Designing an antibody Fv against a DUF5659 domain

How can one binder cover exposed hydrocarbon while also satisfying the acids, bases and backbone groups beside it? That is the problem posed by this site on a DUF5659 domain-containing protein from Dadabacteria bacterium. All structures and binding effects here are model predictions, not experimental findings.

Target sequence: MHVETQDMWLTAFLTLNGLELHQLKDYGPRKLFVFKDDETFQRLKRNYYFNEGSVDPLELKNKIRELKSITVN

Starting Fv: VH: QVQLQQSGAELVKPGASVKLSCKASGYTSTNRWFQWVKQRPGQGLEWIGEILQVFKIANYNQKFKGKATLTVDTSSSTAYMQLSSLTSEDSAVYYCANKHQNPEYWGQGTTLTVSS VL: DVVMTQTPLSLPVSLGDQASISCRSSQSLQYSDGESPLHWYLQKPGQSPKLLIYKASNLYSGVPDRFSGSGSGTDFTLKISRVEAEDLGVYFCSQRYSSPMTFGGGTKLEIK

Predicted complex (target, then binder):
């Protein structure tokens, strides 16, 4: 089972917290982020939306720049 | 200066496989896509697919699924393309290119000749 | 697949002439952000392709300003204001709006 998302901020949080990006799928002029829908994904996603996670600000900034770079076709 | 150095020309028999390489130098970023492009005389350019160095994620032109397999060695910044079950239709010059946002750099090309 | 149609196939010129090359896509390359992932390349004899213009109108670093690109939607044009000997070769357009990436058939710019 997989989850597809365009949410760059969620993806940055997930990957900075150790979740592996499964695939980048073409969606018109951009790519979608694809994650395996497992217990770790669901727990981190919940932490993200309930403000119960944290990230280093500089790492977040750098991760967002990386994700923007790799998703533009 | 970003440079892409491709492996040398190959002469192979039908039915065999070949693995072509593309080594990037002159940058340290791993958030780049290596592109692979086929050029046959008189047939223009065909996109084979791409592989993202940082995550080793590949996307393929459907036409080349089953023919081409893309891999990358992040530590050496070298991309590879294996072509399987070779036929004369696979004889071409194969280019790699490296994409970072908009700017691209191209390798010199590798000539593959499939001959009995 | 998006089909990219270039015209002309061959463009004989004298040095110093203006040259114009057309590229038409089988579907619009216009996205909501107003940019088109339409790129132009030059392949000189015996060389690999080199990027000239990206996103329809942006000159790649080091490309002379006698090159310009224009167009939107389905119709795009590359212009060379004064052709020099180093400009000879085959020009390709490409799109990456829709996967797979596709190329035009090429336009050979040559001395008449």
């Amino acid at each position: 089972m997989h989850v597809e998302t365009q949410d760059m901020w969620l993806t940055a949080f997930l990957t900075l917290n150790g979740l592996e990006l499964h695939q980048l799928k073409d969606y018109g002029p951009r790519k979608l982020f694809v994650f395996k829908d497992d217990e770790t994904f669901q727990r981190l996603k919940r932490n993200y939306y309930f403000n119960e996670g944290s990230v280093d600000p500089l790492e977040l900034k750098n991760k967002i720049r990386e994700l923007k770079s790799i998703t533009v076709n | 200066q970003v440079q892409l150095q491709q492996s040398g020309a190959e002469l192979v028999k039908p039915g065999a496989s070949v693995k072509l390489s593309c080594k990037a130098s002159g940058y340290t970023s791993t958030n780049r896509w290596f592109q692979w492009v086929k050029q046959r005389p008189g047939q223009g350019l065909e996109w084979i697919g791409e592989i993202l160095q940082v995550f080793k994620i590949a996307n393929y032109n459907q036409k080349f699924k089953g023919k081409a397999t893309l891999t990358v060695d992040t530590s050496s910044s070298t991309a590879y393309m294996q072509l399987s079950s070779l036929t004369s239709e696979d004889s071409a010059v194969y280019y790699c290119a490296n994409k970072h946002q908009n700017p691209e750099y191209w390798g010199q090309g590798t000539t593959l000749t499939v001959s009995s | 697949d998006v089909v990219m149609t270039q015209t002309p196939l061959s463009l004989p010129v004298s040095l110093g002439d203006q040259a114009s090359i057309s590229c038409r896509s089988s579907q619009s390359l216009q996205y909501s952000d107003g940019e088109s992932p339409l790129h132009w390349y030059l392949q000189k004899p015996g060389q690999s392709p080199k990027l000239l213009i990206y996103k329809a109108s942006n000159l790649y670093s080091g490309v002379p300003d006698r090159f310009s690109g224009s167009g939107s939607g389905t119709d795009f044009t590359l212009k060379i204001s004064r052709v020099e000997a180093e400009d000879l070769g085959v020009y390709f357009c490409s799109q990456r709006y829709s996967s797979p990436m596709t190329f035009g058939g090429g336009t050979k710019l040559e001395i008449k």

Numbering runs sequentially along each chain. Binder residues are marked VH or VL, and unmarked residues belong to the target.

At the start, VH W33, VH L52, VH F55 and VH I57 cover a patch formed by L21, Q23, L24 and helix residue I70. VH E50 pairs with K31 and VL R96 with D26, both on target strands, while VL Y31 rests against loop residue P29. Each design is made from and compared with the template, the best design so far.

What does VH A58->H + VH Q101->N + VL Y97->N do to the starting Fv?

Result: It scores far below the template, and no reliable binding pose is predicted. VH A58 only grazed Q23, VL Y97 only grazed G28, and VH Q101 had no stable partner. These sparse contacts do not explain the loss.

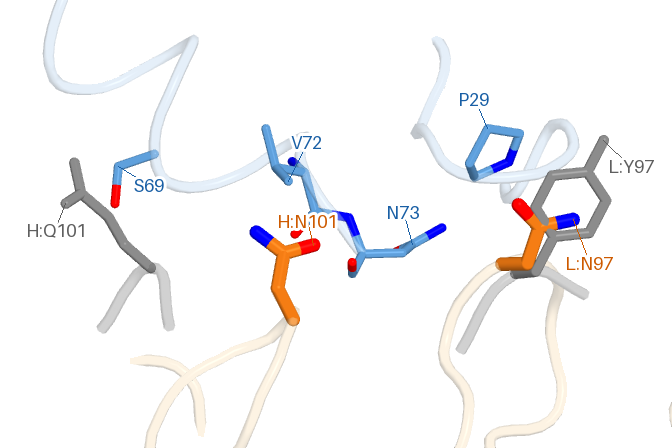
VH Q101->N and VL Y97->N, overlaid on the template pose near P29, S69, V72 and N73, with old side chains gray, new ones orange and target residues blue. The close-ups each come from a single predicted structure, whose polar contacts are dashed; the text goes by what most predictions agree on, which may be fewer bonds.

How does VH W33->M, in CDR-H1, compare?

Result: This design falls far below the template and cannot be placed with confidence. The tryptophan lay against L24 and K31 and hydrogen-bonded to the I70 backbone. Methionine is hydrophobic too, but lacks the broad ring and its NH donor, which probably help tie strand and helix contacts together.

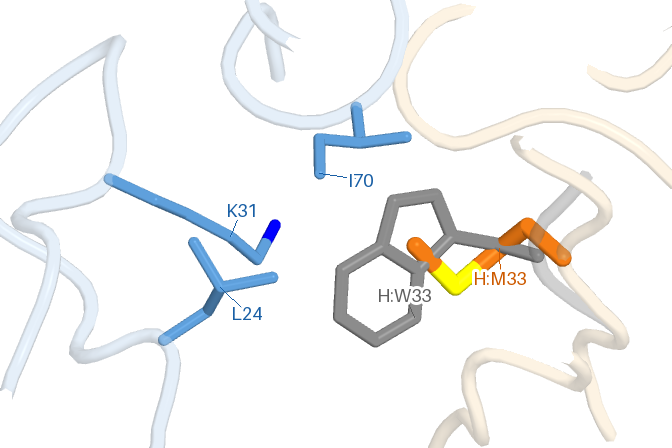
VH W33->M, overlaid on the template pose beside L24, K31 and I70.

What follows from VH H100->Y + VH Q101->E, in CDR-H3?

Result: The pair scores above the template and is carried forward. VH H100 only brushed S69 and VH Q101 had no lasting contact, whereas both new side chains pack against S69. Fuller coverage of this part of the helix may be the benefit, though neither substitution can be credited alone.

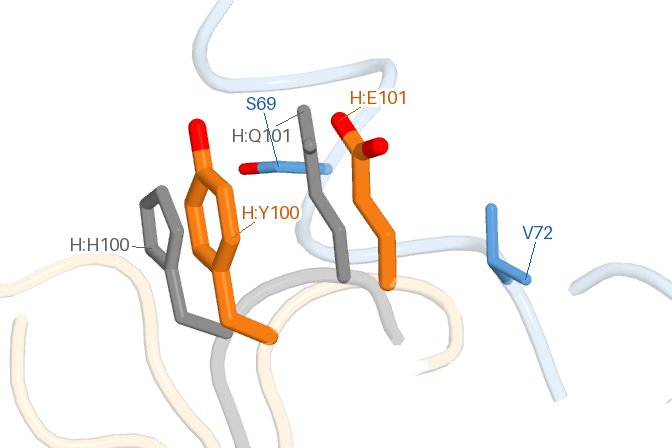
VH H100->Y and VH Q101->E near S69 and V72.

What is the effect of VH F55->Y, in CDR-H2?

Result: It scores above the template and replaces it. The ring still packs against L21, E66 and I70, and the added hydroxyl hydrogen-bonds to K63 and E66. Able both to donate and to accept, a hydroxyl seems well suited to this neighboring base and acid. Nearby, VH N31 trades a hydrogen bond to S69 for packing against E66.

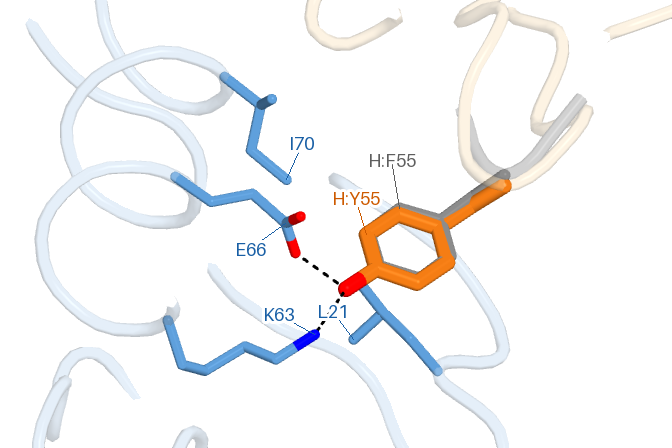
VH F55->Y with L21, K63, E66 and I70.

Where does VH N31->A, in CDR-H1, leave the design?

Result: It scores about level with the template, which is retained. Asparagine packed against E66 and I70, while alanine merely skims them and S69. That packing apparently contributes little to predicted binding.

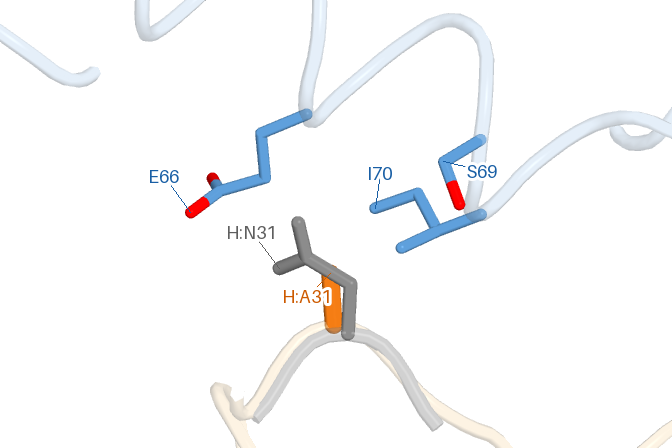
VH N31->A beside E66, S69 and I70.

How does VH N31->A + VH A58->T + VL Y31->M fare?

Result: The combination scores below the template. VH A31 again only skims the helix. VH T58 loses the backbone hydrogen bond that alanine makes to Q23 in the template, and VL M31 keeps the tyrosine's contact with P29 but not G28. VL R96 also loses its salt bridge to D26, although VL S99 gains a hydrogen bond there. Since VH N31->A was neutral alone, the other substitutions are the likelier causes.

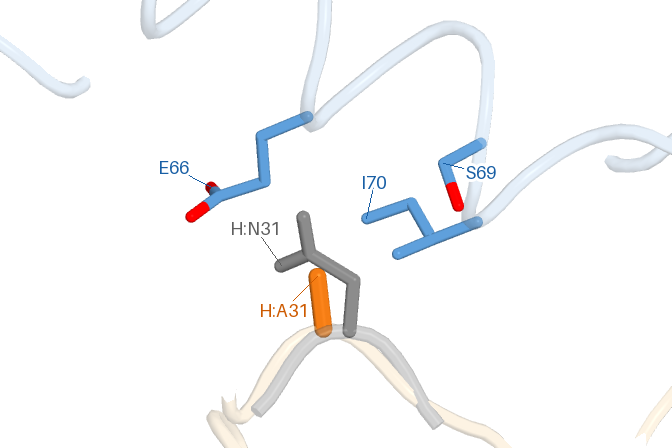
VH N31->A facing E66, S69 and I70.

What happens with VH N31->H + VH I57->T + VL R96->Y?

Result: The design lands far below the template, without a dependable pose. VH N31 lay against E66 and I70, VH I57 covered L21, Q23 and L24, and VL R96 paired with D26. Threonine offers less nonpolar surface and tyrosine cannot form a salt bridge. Either could be costly, but the effects cannot be separated.

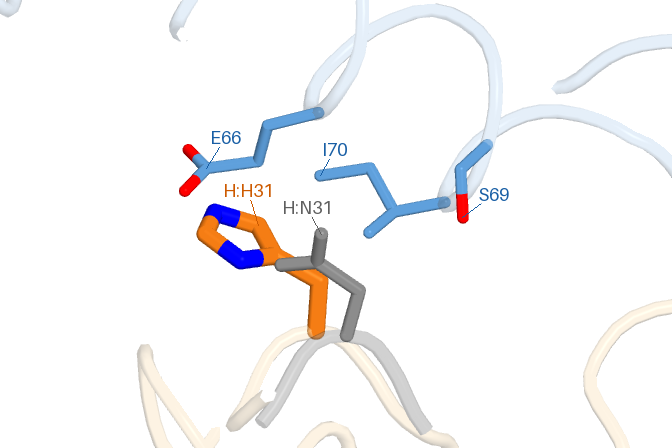
VH N31->H, overlaid on the template pose near E66, S69 and I70.

How does VH N31->A + VL S98->T compare?

Result: It scores about the same as the template and is not adopted. Alanine again loosens contact with E66 and I70. At VL 98, in CDR-L3, neither serine nor threonine steadily engages the target, which may be why the extra methyl makes little difference.

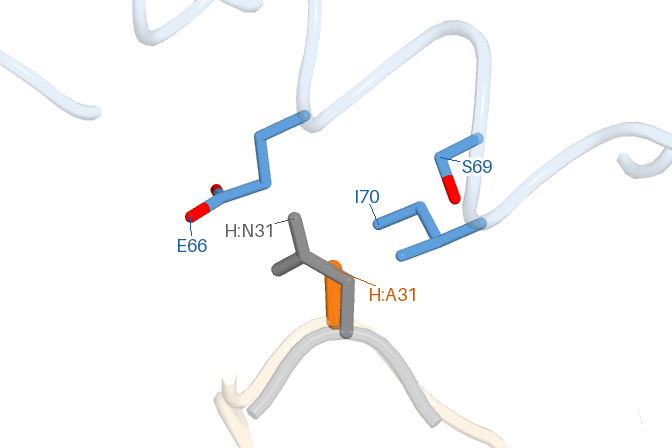
VH N31->A alongside E66, S69 and I70.

What comes of VH E50->I + VH N59->A + VL Y31->H?

Result: This design scores far below the template, and its placement is uncertain. VH E50 formed a salt bridge with K31, VH N59 hydrogen-bonded to the L24 backbone, and VL Y31 covered G28 and P29. Isoleucine removes an acid lying close to the like-charged D26, but neither it nor alanine can supply the old polar bonds, a plausible source of the loss.

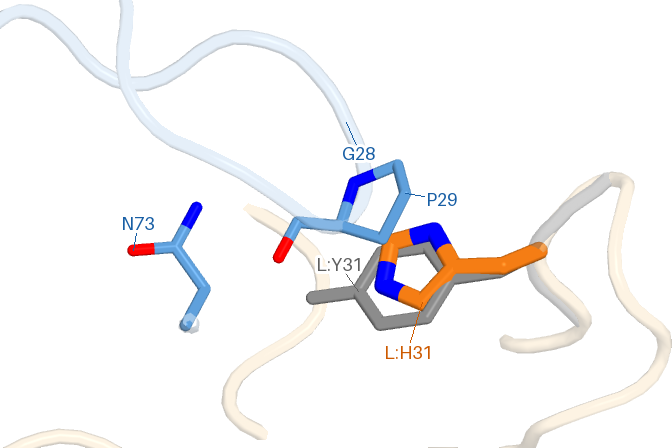
VL Y31->H, overlaid on the template pose near G28, P29 and N73.

What does VH N31->Y do?

Result: It scores below the template. The tyrosine keeps the packing against E66 and I70 and adds a hydrogen bond to E66, while VH K99 gains contact with N73. However, VH Y55 stops packing against E66. The two rings may compete for the same stretch of helix, so a new hydrogen bond need not be a net gain.

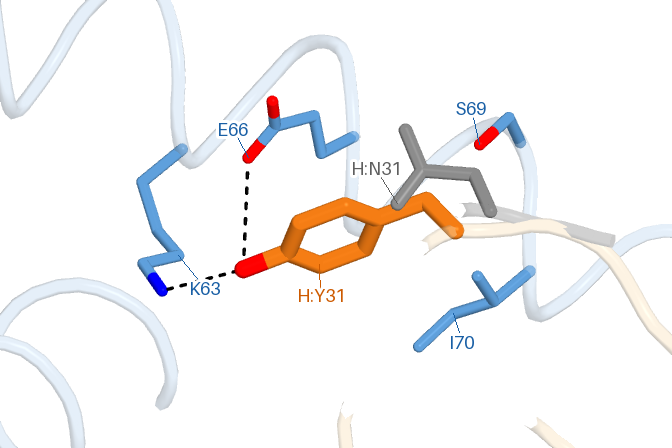
VH N31->Y with K63, E66, S69 and I70.

How does VH L52->Y + VH A58->G + VL Y31->F fare?

Result: It scores far below the template and yields no trustworthy pose. VH L52 sat against I70, the VH A58 backbone bonded to Q23, and VL Y31 lay on G28 and P29. Tyrosine might crowd I70, glycine might loosen CDR-H2, and phenylalanine drops a hydroxyl, but no single cause is established.

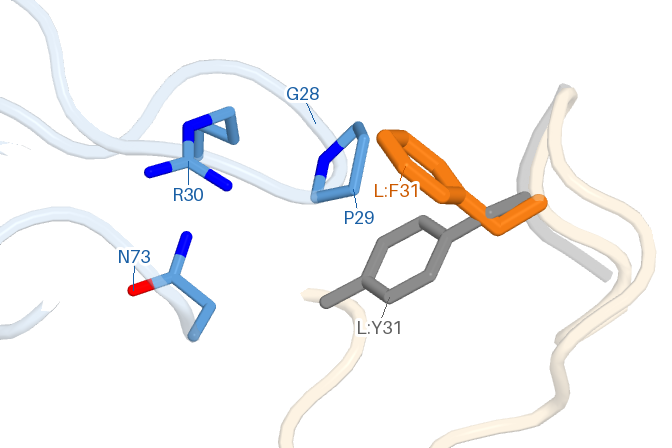
VL Y31->F, overlaid on the template pose near G28, P29, R30 and N73.

What is the outcome of VH P103->D + VL P37->T + VL S99->T?

Result: The design scores above the template, and all three substitutions are kept. VL T37, in CDR-L1, packs against P29, where proline had no stable contact. VL T99, in CDR-L3, hydrogen-bonds to D26, which serine only grazed. VH 103 has no steady partner before or after.

Elsewhere, VH E101 packs against and hydrogen-bonds to S69, VL Y31 shifts from G28 to Y27, and VH Y55 leaves L21. Threonine's methyl and hydroxyl plausibly suit this mixed surface, though replacing the prolines may also reshape the binder's loops.

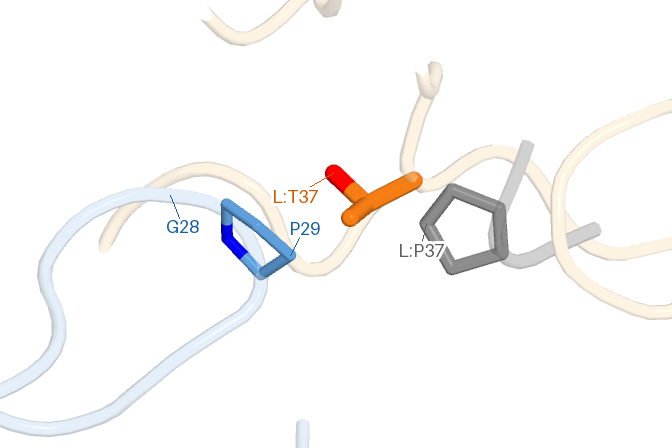
VL P37->T beside G28 and P29.

What follows from VH Y55->G + VH K99->L + VL Y31->W?

Result: The score drops far below the template's, with no pose predicted reliably. Glycine removes the ring that packed against E66 and I70, along with its hydrogen bonds to K63 and E66. Leucine replaces a lysine that touched N73, and tryptophan adds bulk where tyrosine met Y27 and P29. The loss of VH Y55 is a reasonable suspect, but is not isolated.

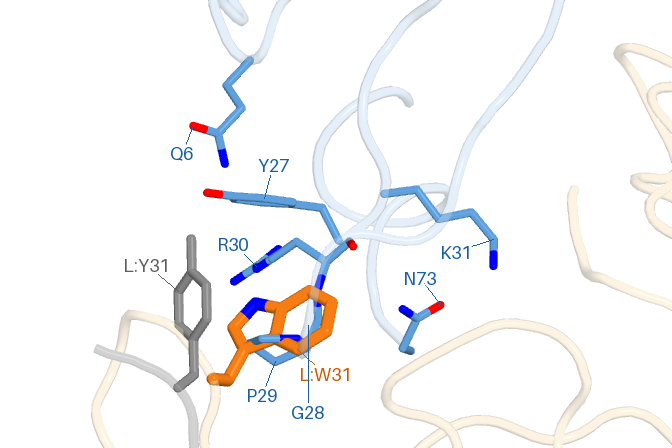
VL Y31->W, overlaid on the template pose among Y27, G28, P29, R30 and K31.

How does VH Y100->T + VL T99->K compare?

Result: It scores far below the template. VL K99 replaces threonine's hydrogen bond to D26 with packing and a salt bridge, but brings positive charge close to K31. VH T100 loses the tyrosine's light touch on S69, and VH E101 disengages from S69 and V72. New contacts from the VH N31 backbone to S69 and from VH Y55 to L21 do not compensate. Charge repulsion, a disturbed CDR-H3 or both may be responsible.

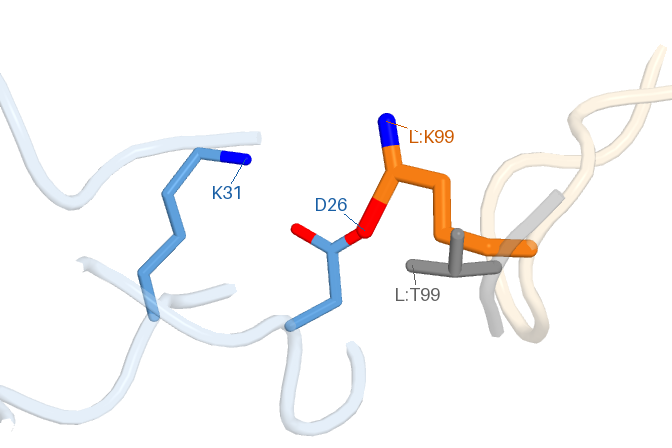
VL T99->K with D26 and K31.

What is the effect of VH W33->F?

Result: This design scores below the template. Phenylalanine packs against K31 and I70 but loses L24 and the hydrogen bond to the I70 backbone. Other contacts shift too: VL Y97 gives up a backbone hydrogen bond with G28 and packs against P29. Taken with the methionine design, this suggests that an aromatic ring does part of the job, while tryptophan's size and NH complete it.

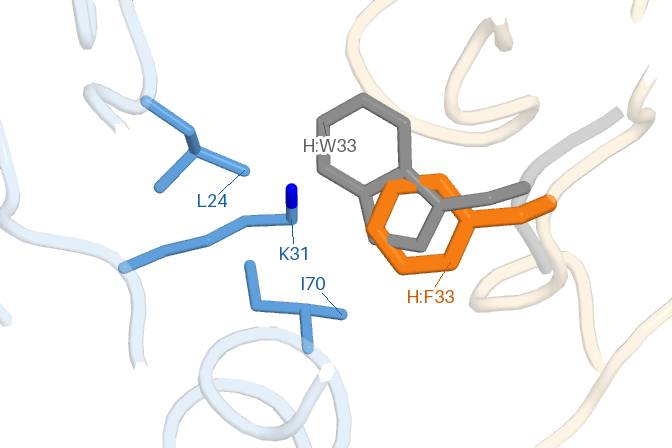
VH W33->F beside L24, K31 and I70.

What happens with VH Y55->L + VH K99->F?

Result: The pair scores far below the template. Leucine only brushes L21 and I70 and cannot hydrogen-bond to K63 or E66, while phenylalanine loses the lysine's contact with N73. VH I57 also leaves L21, and VH E101 leaves S69. The weaker hold predicted on the helix fits the earlier advantage of tyrosine, although both substitutions may contribute.

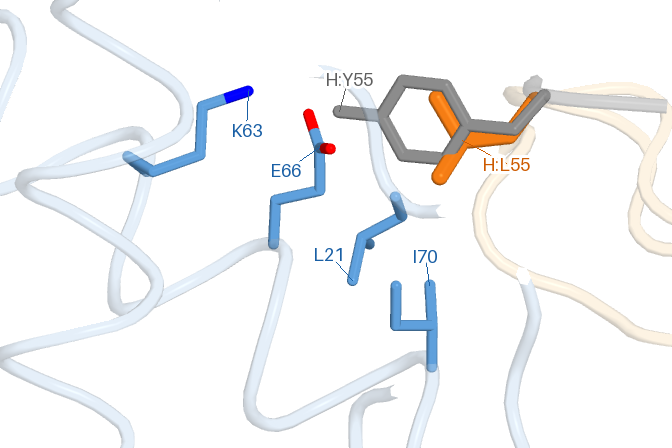
VH Y55->L with L21, K63, E66 and I70.

The best design overall carries VH F55->Y + VH H100->Y + VH Q101->E + VH P103->D + VL P37->T + VL S99->T. It scores far above the starting Fv, and its interface is predicted with confidence.

Final Fv: VH: QVQLQQSGAELVKPGASVKLSCKASGYTSTNRWFQWVKQRPGQGLEWIGEILQVYKIANYNQKFKGKATLTVDTSSSTAYMQLSSLTSEDSAVYYCANKYENDEYWGQGTTLTVSS VL: DVVMTQTPLSLPVSLGDQASISCRSSQSLQYSDGESTLHWYLQKPGQSPKLLIYKASNLYSGVPDRFSGSGSGTDFTLKISRVEAEDLGVYFCSQRYSTPMTFGGGTKLEIK

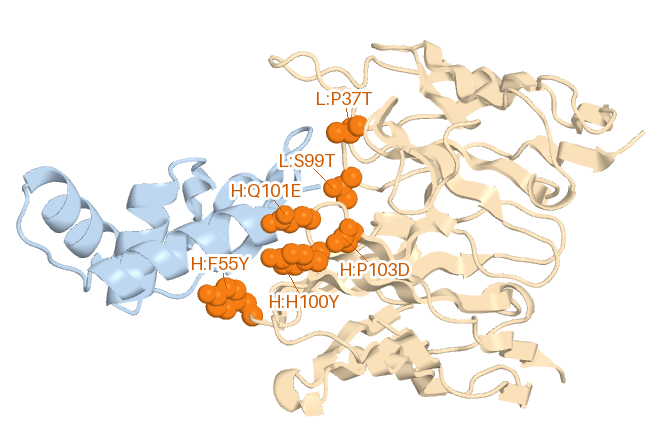
The whole final complex, with the target pale blue, the binder pale orange and side chains that differ from the start as orange spheres.

What does this target want from a binder? The predictions most clearly favor rings that both pack and hydrogen-bond: tryptophan at VH 33 for L24, K31 and the I70 backbone, and tyrosine at VH 55 for K63, E66 and I70.

With evidence only from combined substitutions, they also favor aliphatic side chains at VH 52 and VH 57 over I70 and L21, alanine at VH 58 by Q23, and asparagine at VH 59 for the L24 backbone. VH E50 and VL R96 supply opposite charges for K31 and D26, with the small, neutral VL T99 also bonding to D26. VL Y31 and VL T37 cover P29, the VL Y97 backbone meets G28, and VH K99 and VH E101, flanking VH Y100, reach N73 and S69 respectively.

VH 31 tolerates alanine, and VL 98 threonine. The predictions argue against tyrosine at VH 31, against shrinking the rings at VH 33 or VH 55, and, less certainly, against removing the charge pairs or adding positive charge near K31.